The binder covers a mostly helical face of the target, a bacterial DUF4253 domain-containing protein, where aromatic and aliphatic side chains lie among charged ones. A 94-residue minibinder, it meets this face with its second and third helices. All structures and outcomes here are computed by structure prediction, and no binding has been measured.

Target sequence: MKVPTKNPYEVLGYFGMGGYNDCPLPAEQIAVAKYWYEKHGAVPAVITYDEIEFYVEKPVQTFEEAKKLAVEHYAFCYDIVDQCYGTFEKLADGLYKNIQWYFWWD

Starting binder sequence: QDLELDEDEFDYDEDDQSAFIRLLARVLRQLRRLRREAKNGDLSPSEMREELREIRRQMKAVLVKLHPLSPRVREYVEEAFDSFADFLFWLSRQ

In silico complex, binder last:
Amino acid sequence: MKVPTKNPYEVLGYFGMGGYNDCPLPAEQIAVAKYWYEKHGAVPAVITYDEIEFYVEKPVQTFEEAKKLAVEHYAFCYDIVDQCYGTFEKLADGLYKNIQWYFWWD
Amino acid sequence: QDLELDEDEFDYDEDDQSAFIRLLARVLRQLRRLRREAKNGDLSPSEMREELREIRRQMKAVLVKLHPLSPRVREYVEEAFDSFADFLFWLSRQ
């Protein structure tokens, strides 16, 4: 599996970040990232010890879709509401038509 | 022995589907209770935070296993996620 363009979400298994506090295990990250890749063309673009950023080929186009996506983001990474956006509503607004997703865990 | 496992009337694939339905039903009941308690002012900020963390943990468990879910179970998933989104959105405006 050395051809990274086939299954981009598998890159998360190489870094091995996570498994502390609220940060999901690498296997959980891969499962969720596969789901988002299939649905939104979302690809991990930046990975550090406490951050994941996605580039998103198919951003949500309606606010209702953004609200539904926001719940998934909140379940994946609650810190982006408390530490970044401030409220769930602002997270949903930030996801509307956004080609970049940002996650950070304390 | 097996009575402590998911062996009742389910096979493994059906057991997973039934387990998700039961989990989602619990989340929906908890959200109804939580909305009532929040409306009545019965929760401290720390109690609210703990309740939300538990629901979020349950939703994360569903999220990591979405791929194999049947269309029927997906309807329950959509209902639960929509209900949680509505609650979180309402809470943001308090």

A script chooses each round's mutations and applies them to the working design, the best so far; they are kept only if they improve on it. Mutated residues are always the binder's, and the partners they touch are the target's.

Round 1 changes phenylalanine 81 to tyrosine, phenylalanine 84 to isoleucine and aspartate 86 to alanine. Phe81 rests against Val71 and Glu72, Phe84 against Val71 and Tyr74, and Asp86 pairs with Lys67. The prediction is that binding is sharply down. The variant cannot be placed reliably on the target, perhaps because it disturbs the cover over Val71 while removing a charge pair.

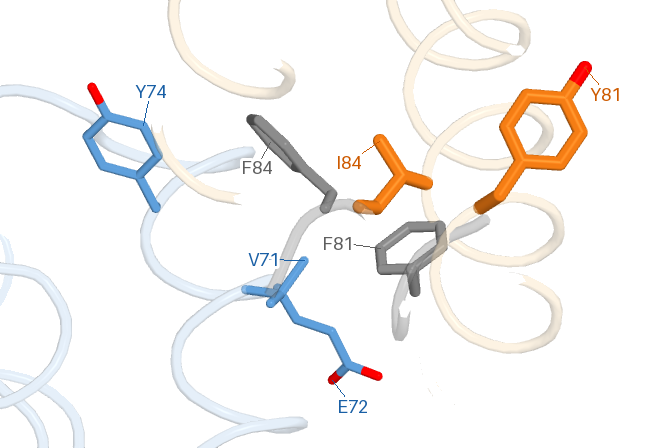
Phenylalanine 81 to tyrosine and phenylalanine 84 to isoleucine, with old side chains gray, new ones orange and target Val71, Glu72 and Tyr74 blue. Throughout, dashed lines are the polar contacts of just the one model drawn; the text counts only contacts that most of the models share.

Round 2 takes leucine 52 to valine, arginine 56 to phenylalanine and valine 64 to methionine. Leu52 grazes Tyr74, Arg56 pairs with Asp22 and lies along Tyr74, Ala75 and Tyr78, and Val64 touches Glu28 and Val32. Under these mutations, predicted affinity moves downward. Val52 has no lasting partner, Phe56 meets Val71 and Tyr74, and Met64 reaches Pro24, Glu28 and Phe76. Binder Phe84 and Leu88 lose Tyr74, suggesting that the new ring crowds them out.

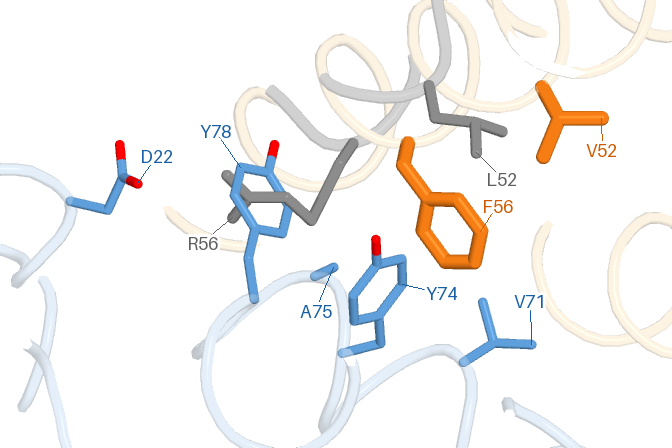
Arginine 56 to phenylalanine and leucine 52 to valine, with target Asp22, Val71, Tyr74 and Tyr78.

Round 3 changes glutamate 78 to tyrosine, phenylalanine 89 to leucine and serine 92 to glutamate. Glu78 has no regular partner, Phe89 touches Phe63, Lys67, Phe88 and Glu89, and Ser92 hydrogen-bonds to the backbone of Phe88 and Glu89. This variant will presumably bind far more strongly, and it becomes the working design. Binder Tyr78 hydrogen-bonds to Tyr35, Leu89 gives up Phe63, and Glu92 keeps the backbone bonds while lying against Thr87 and Phe88. Binder His67 and Arg74 also close on Tyr35. Better seating at both ends of the third helix may outweigh the salt bridges lost to Asp22 and Lys68, though no single mutation can be credited.

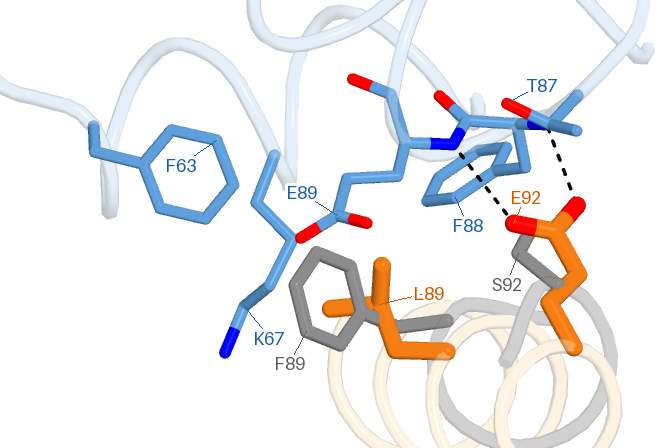
Phenylalanine 89 to leucine and serine 92 to glutamate, with target Phe63, Thr87, Phe88 and Glu89.

Round 4 brings glutamate 4 to glutamine, lysine 60 to histidine and leucine 63 to asparagine. Glu4 has no consistent contact, Lys60 only brushes Asp22, Glu28 and Ala75, and Leu63 nestles among Val32, Tyr35, Glu72 and Phe76. The computed call is that binding is far down. No dependable complex emerges, plausibly because a polar amide suits that largely hydrophobic pocket poorly.

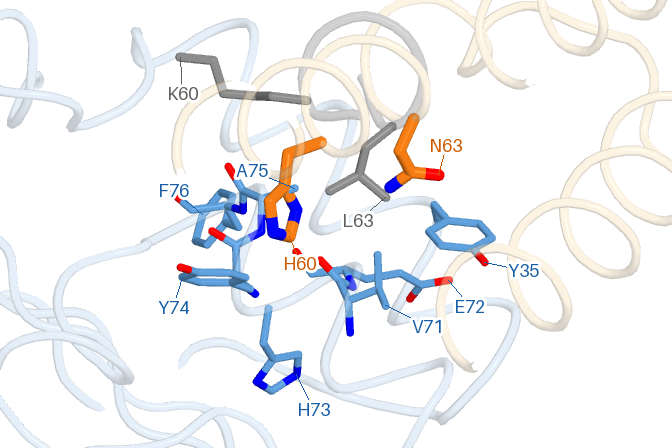
Leucine 63 to asparagine and lysine 60 to histidine, overlaid on the earlier pose, with target Tyr35, Glu72, Ala75 and Phe76.

Round 5 changes leucine 66 to methionine and tyrosine 78 to glutamate. Leu66 leans on Tyr35, to which binder Tyr78 hydrogen-bonds. Under this pair, modelled affinity hardly moves, and neither is kept. Met66 holds the same contact and Glu78 forms a salt bridge with Lys39, so one polar link may simply replace another.

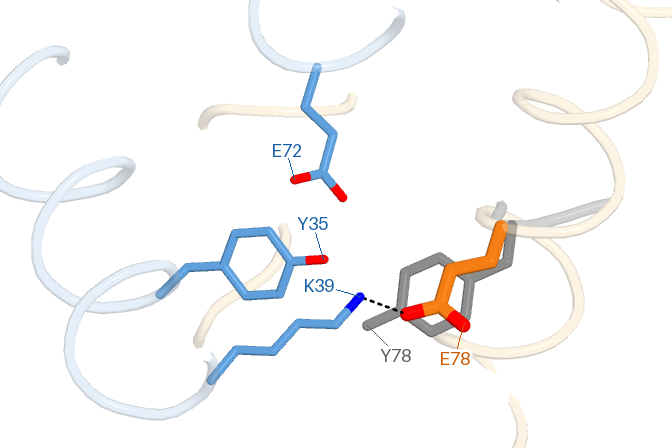
Tyrosine 78 to glutamate, with target Tyr35, Lys39 and Glu72.

Round 6 takes tyrosine 78 to isoleucine and phenylalanine 81 to tryptophan, altering the hydrogen bond to Tyr35 and the ring over Val71 and Glu72. The variant is expected to bind on par with the working design, which stays. Ile78 and Trp81 both reach Lys68, and Trp81 retains the old partners while hydrogen-bonding to Glu72. These gains may offset the loss of Tyr35 by binder position 78 and Arg74.

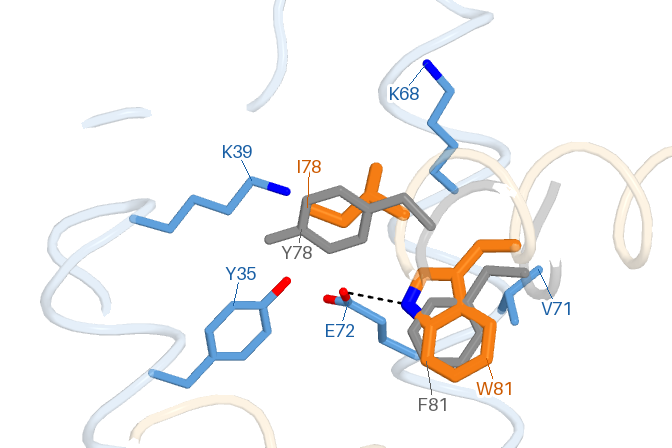
Phenylalanine 81 to tryptophan and tyrosine 78 to isoleucine, with target Tyr35, Lys68, Val71 and Glu72.

Round 7 changes leucine 63 to valine, glutamate 92 to lysine and arginine 93 to isoleucine. Leu63 occupies the pocket by Val32 and Phe76, Glu92 bonds to the Phe88 and Glu89 backbone, and Arg93 pairs with Glu89. Predicted binding is steeply down, and the binder's position becomes uncertain. Valine may be too short for the pocket, but the altered helix end could equally be responsible.

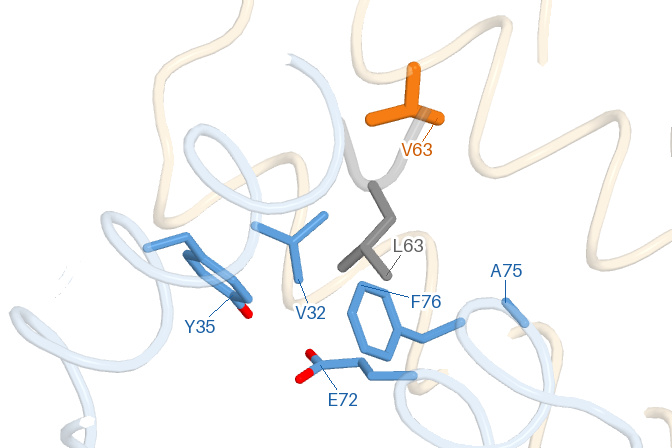
Leucine 63 to valine, overlaid on the earlier pose, with target Val32, Tyr35 and Phe76.

Round 8 combines lysine 60 to alanine, histidine 67 to alanine and tyrosine 78 to glutamate. Lys60 skims Asp22, Glu28 and Ala75, His67 touches Lys34 and Tyr35, and binder Tyr78 bonds to Tyr35. Under these mutations, computed affinity falls a long way. Ala60 touches Ala75, Ala67 keeps the histidine's partners, Glu78 pairs with Lys39 and binder Arg74 leaves Tyr35. Such modest changes do not explain the drop, although the tolerance of Glu78 in round 5 points toward the alanines.

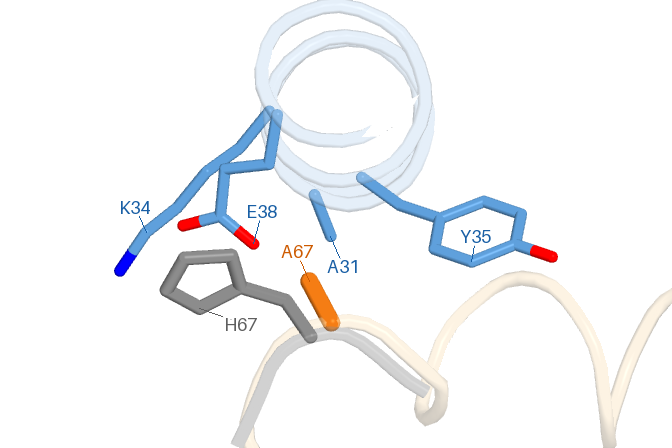
Histidine 67 to alanine, with target Lys34, Tyr35 and Glu38.

Round 9 changes phenylalanine 81 to histidine, leucine 88 to methionine and glutamate 92 to alanine. Phe81 covers Val71 and Glu72, Leu88 sits against Tyr74 and Phe88, and Glu92 engages Thr87, Phe88 and Glu89. This variant will presumably bind much more weakly. Its placement is unresolved; one candidate cause is that an alanine side chain cannot hydrogen-bond to the target's backbone.

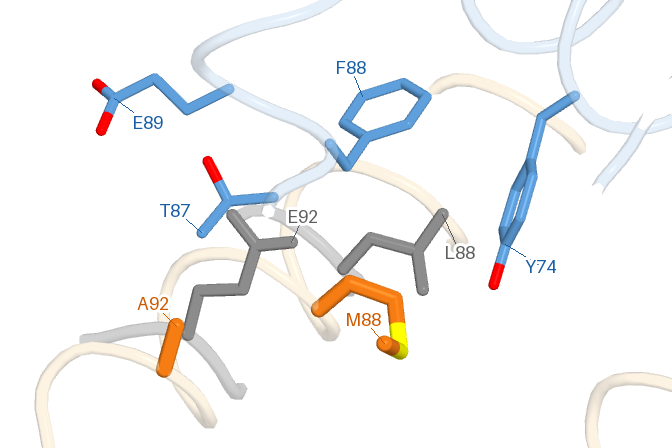
Glutamate 92 to alanine and leucine 88 to methionine, overlaid on the earlier pose, with target Tyr74, Thr87, Phe88 and Glu89.

Round 10 brings valine 64 to leucine, phenylalanine 84 to isoleucine and leucine 89 to aspartate. Val64 touches Glu28 and Val32, Phe84 touches Tyr74, and Leu89 meets Lys67, Phe88 and Glu89. The forecast is that binding is far down, with no trustworthy arrangement of the chains. Aspartate would put a charge against Phe88 and near Glu89, and Ile84 repeats a mutation from round 1, so either may contribute.

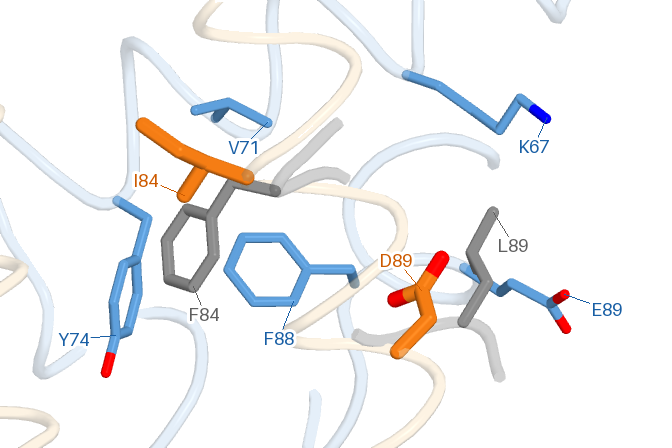
Leucine 89 to aspartate and phenylalanine 84 to isoleucine, with target Lys67, Tyr74, Phe88 and Glu89.

Round 11 changes leucine 66 to methionine and leucine 88 to lysine. The first touches Tyr35, the second Tyr74 and Phe88. Under this pair, predicted affinity moves upward, and both enter the working design. Each keeps its partners, the lysine probably laying its hydrocarbon stem against the rings. Binder Met59 gains Ala75, and binder Asp82 switches from Lys67 to Lys68, but these small shifts leave the gain unexplained.

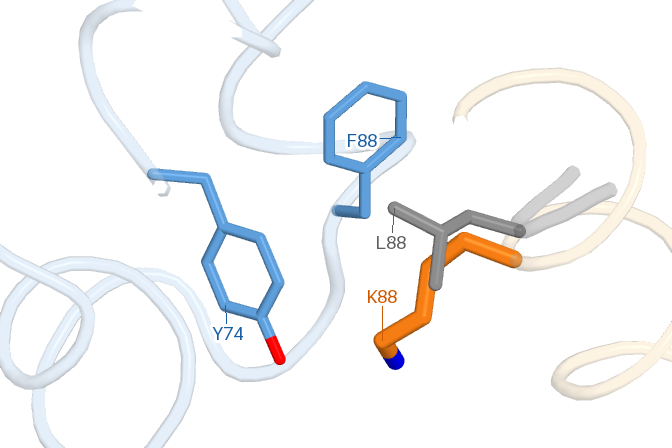
Leucine 88 to lysine, with target Tyr74 and Phe88.

Round 12 takes valine 64 to phenylalanine, phenylalanine 81 to alanine and lysine 88 to leucine. Val64 now touches only Glu28, Phe81 covers Val71 and Glu72, and Lys88 lies against Tyr74 and Phe88. The variant is expected to bind more strongly and becomes the working design. Phe64 spreads across Pro24, Glu28 and Val32, Ala81 meets Lys68 and Val71, and Leu88 retains both rings. Binder Arg56 regains Asp22 and bonds to the backbone of Tyr74 and Ala75. A large ring at 64 and less bulk at 81 may together seat the helices better.

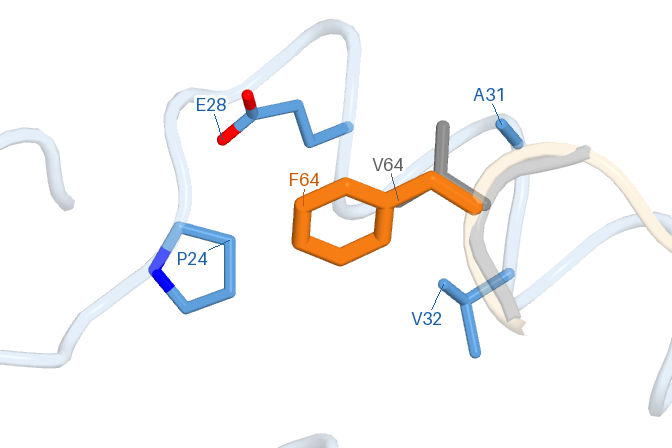
Valine 64 to phenylalanine, with target Pro24, Glu28, Ala31 and Val32.

Round 13 changes phenylalanine 64 to methionine, tyrosine 78 to phenylalanine and leucine 88 to lysine. Phe64 spans Pro24, Glu28 and Val32, binder Tyr78 hydrogen-bonds to Tyr35 and Lys39, and Leu88 touches Tyr74 and Phe88. The computed call is that binding is down. Met64 misses Pro24, Phe78 makes only glancing contact, and Lys88 keeps both partners. Since Lys88 accompanied a gain earlier, the lost ring and hydroxyl are the likelier causes.

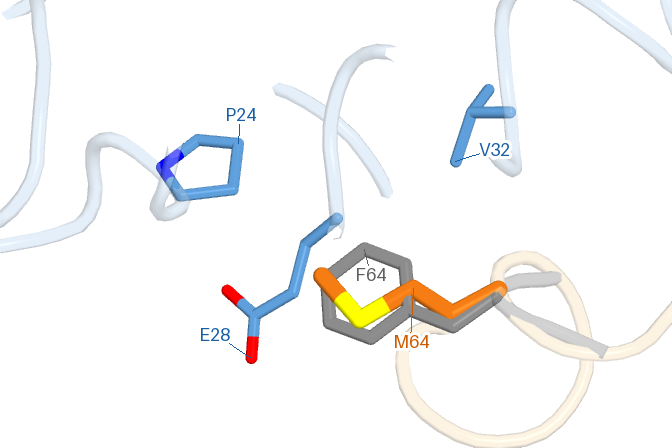
Phenylalanine 64 to methionine, with target Pro24, Glu28 and Val32.

Round 14 combines arginine 56 to glutamine, leucine 63 to glutamine and glutamate 92 to aspartate. Arg56 links Asp22 with Tyr74, Ala75 and Tyr78, Leu63 fills its pocket, and Glu92 bonds to the backbone at Phe88 and Glu89. Under these mutations, modelled affinity plunges, and the binder finds no well-defined seat. Lost charge, a polar pocket residue and a shorter reach could each matter.

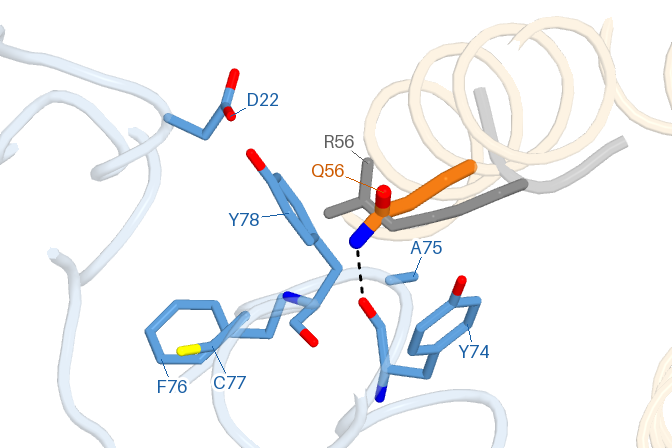
Arginine 56 to glutamine, with target Asp22, Tyr74, Ala75 and Tyr78.

Round 15 changes methionine 66 to phenylalanine and phenylalanine 84 to tyrosine. Met66 leans on Tyr35, and Phe84 on Val71 and Tyr74. The variant will presumably bind far more weakly. No credible docking results, possibly because there is little room for a rigid ring at 66 or a hydroxyl at 84.

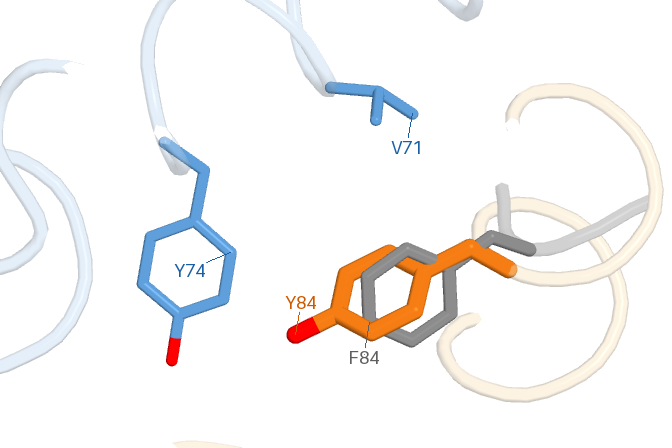
Phenylalanine 84 to tyrosine, with target Val71 and Tyr74.

Round 16 brings methionine 59 to phenylalanine, lysine 60 to arginine and aspartate 82 to threonine. Met59 grazes Val71 and Ala75, Lys60 pairs with Asp22 and touches Ala75, and Asp82 pairs with Lys67 and touches Lys68 while lying near the like-charged Glu64. Predicted binding is about flat, so the working design stands. Phe59 settles on Val71, Arg60 keeps Asp22 and adds backbone bonds to Ala75 and Phe76, and Thr82 sheds both salt bridge and repulsion. The effects may cancel.

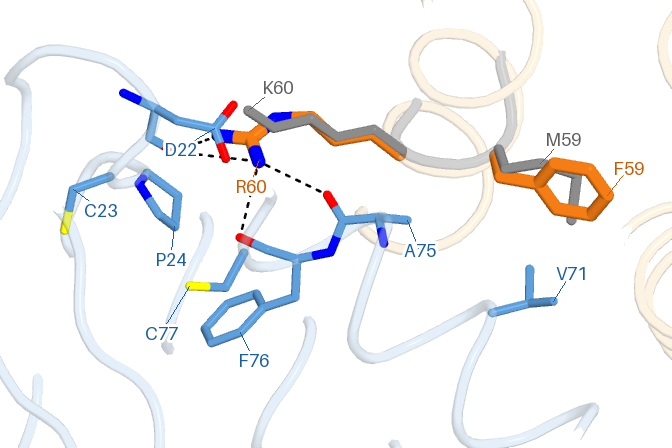
Lysine 60 to arginine and methionine 59 to phenylalanine, with target Asp22, Val71, Ala75 and Phe76.

Round 17 changes alanine 81 to lysine, alanine 85 to valine and aspartate 86 to asparagine. Ala81 faces Lys68 and Val71, Ala85 faces Lys67 and Phe88, and Asp86 pairs with Lys67. Under this set, computed affinity drops steeply, and the binding mode is unclear. Adding positive charge and removing negative charge beside the target's lysines is probably unfavorable, and valine may crowd a close fit.

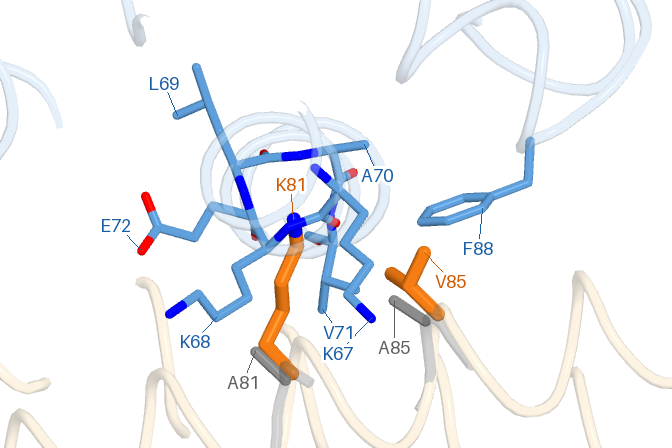
Alanine 81 to lysine and alanine 85 to valine, overlaid on the earlier pose, with target Lys67, Lys68, Val71 and Phe88.

Round 18 takes aspartate 86 to tyrosine and glutamate 92 to lysine. Asp86 pairs with Lys67, and Glu92 bonds to the target's backbone despite the nearby charge of Glu89. The variant is expected to bind much more weakly and has no reliable placement. Any relief of that repulsion apparently fails to repay the loss of both acids.

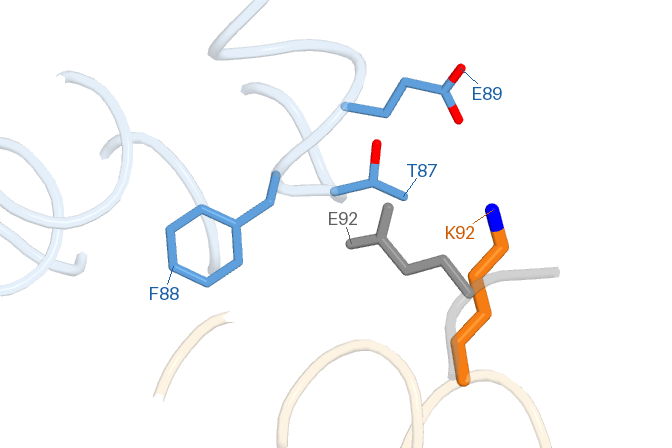
Glutamate 92 to lysine, with target Thr87, Phe88 and Glu89.

Round 19 changes lysine 60 to histidine, leucine 63 to alanine and phenylalanine 64 to leucine. Lys60 holds Asp22, Leu63 sits among Val32, Tyr35, Glu72, Ala75 and Phe76, and Phe64 covers Pro24, Glu28 and Val32. The prediction is that binding is sharply down, with the complex poorly defined. Smaller residues likely leave these adjoining hydrophobic sites underfilled.

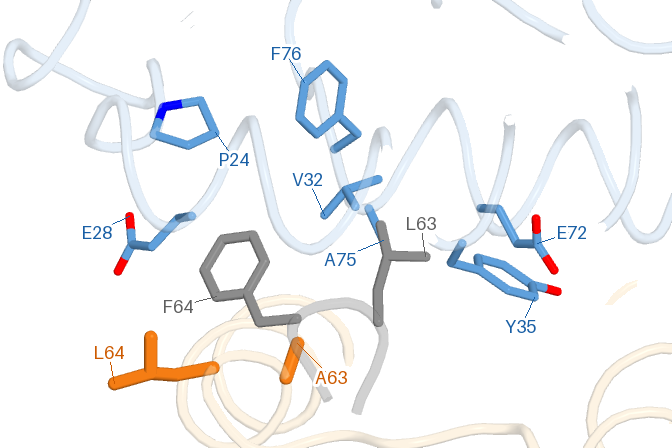
Leucine 63 to alanine and phenylalanine 64 to leucine, overlaid on the earlier pose, with target Pro24, Val32, Tyr35 and Phe76.

The best design overall comes from round 12. It differs from the start by binder Phe64, Met66, Tyr78, Ala81, Leu89 and Glu92, has a confidently modelled interface and is predicted to bind far better.

Final binder sequence: QDLELDEDEFDYDEDDQSAFIRLLARVLRQLRRLRREAKNGDLSPSEMREELREIRRQMKAVLFKMHPLSPRVREYVYEAADSFADFLLWLERQ

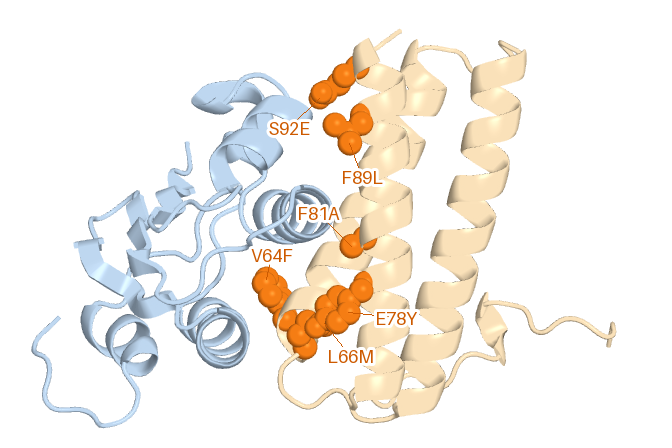
The final complex, with the target pale blue, the binder pale orange and side chains that differ from the start as orange spheres.

The predictions favor hydrophobic contact from both helices with polar anchors around it, although no mutation was tried alone. On the binder's second helix, they favor leucine at 63 for the target's Val32, Tyr35 and Phe76 pocket, phenylalanine at 64 over target Pro24, and methionine or leucine at 66 against target Tyr35. Long basic side chains at binder positions 56 and 60 suit target Asp22 and the backbone around Ala75.

On the third helix, they favor phenylalanine at 84 against target Val71 and Tyr74, alanine at 85, hydrocarbon at 88 and 89 around target Phe88, aspartate at 86 for target Lys67, and glutamate at 92 for the backbone of target Phe88 and Glu89. Binder positions 78 and 81 allow more variety, with tyrosine and alanine in the best design. The changes to avoid are a smaller or polar residue at 63, charge at 89, loss of the acid at 86, and the substitutions tried for Phe84 and Glu92, since every variant carrying one is predicted to bind far worse.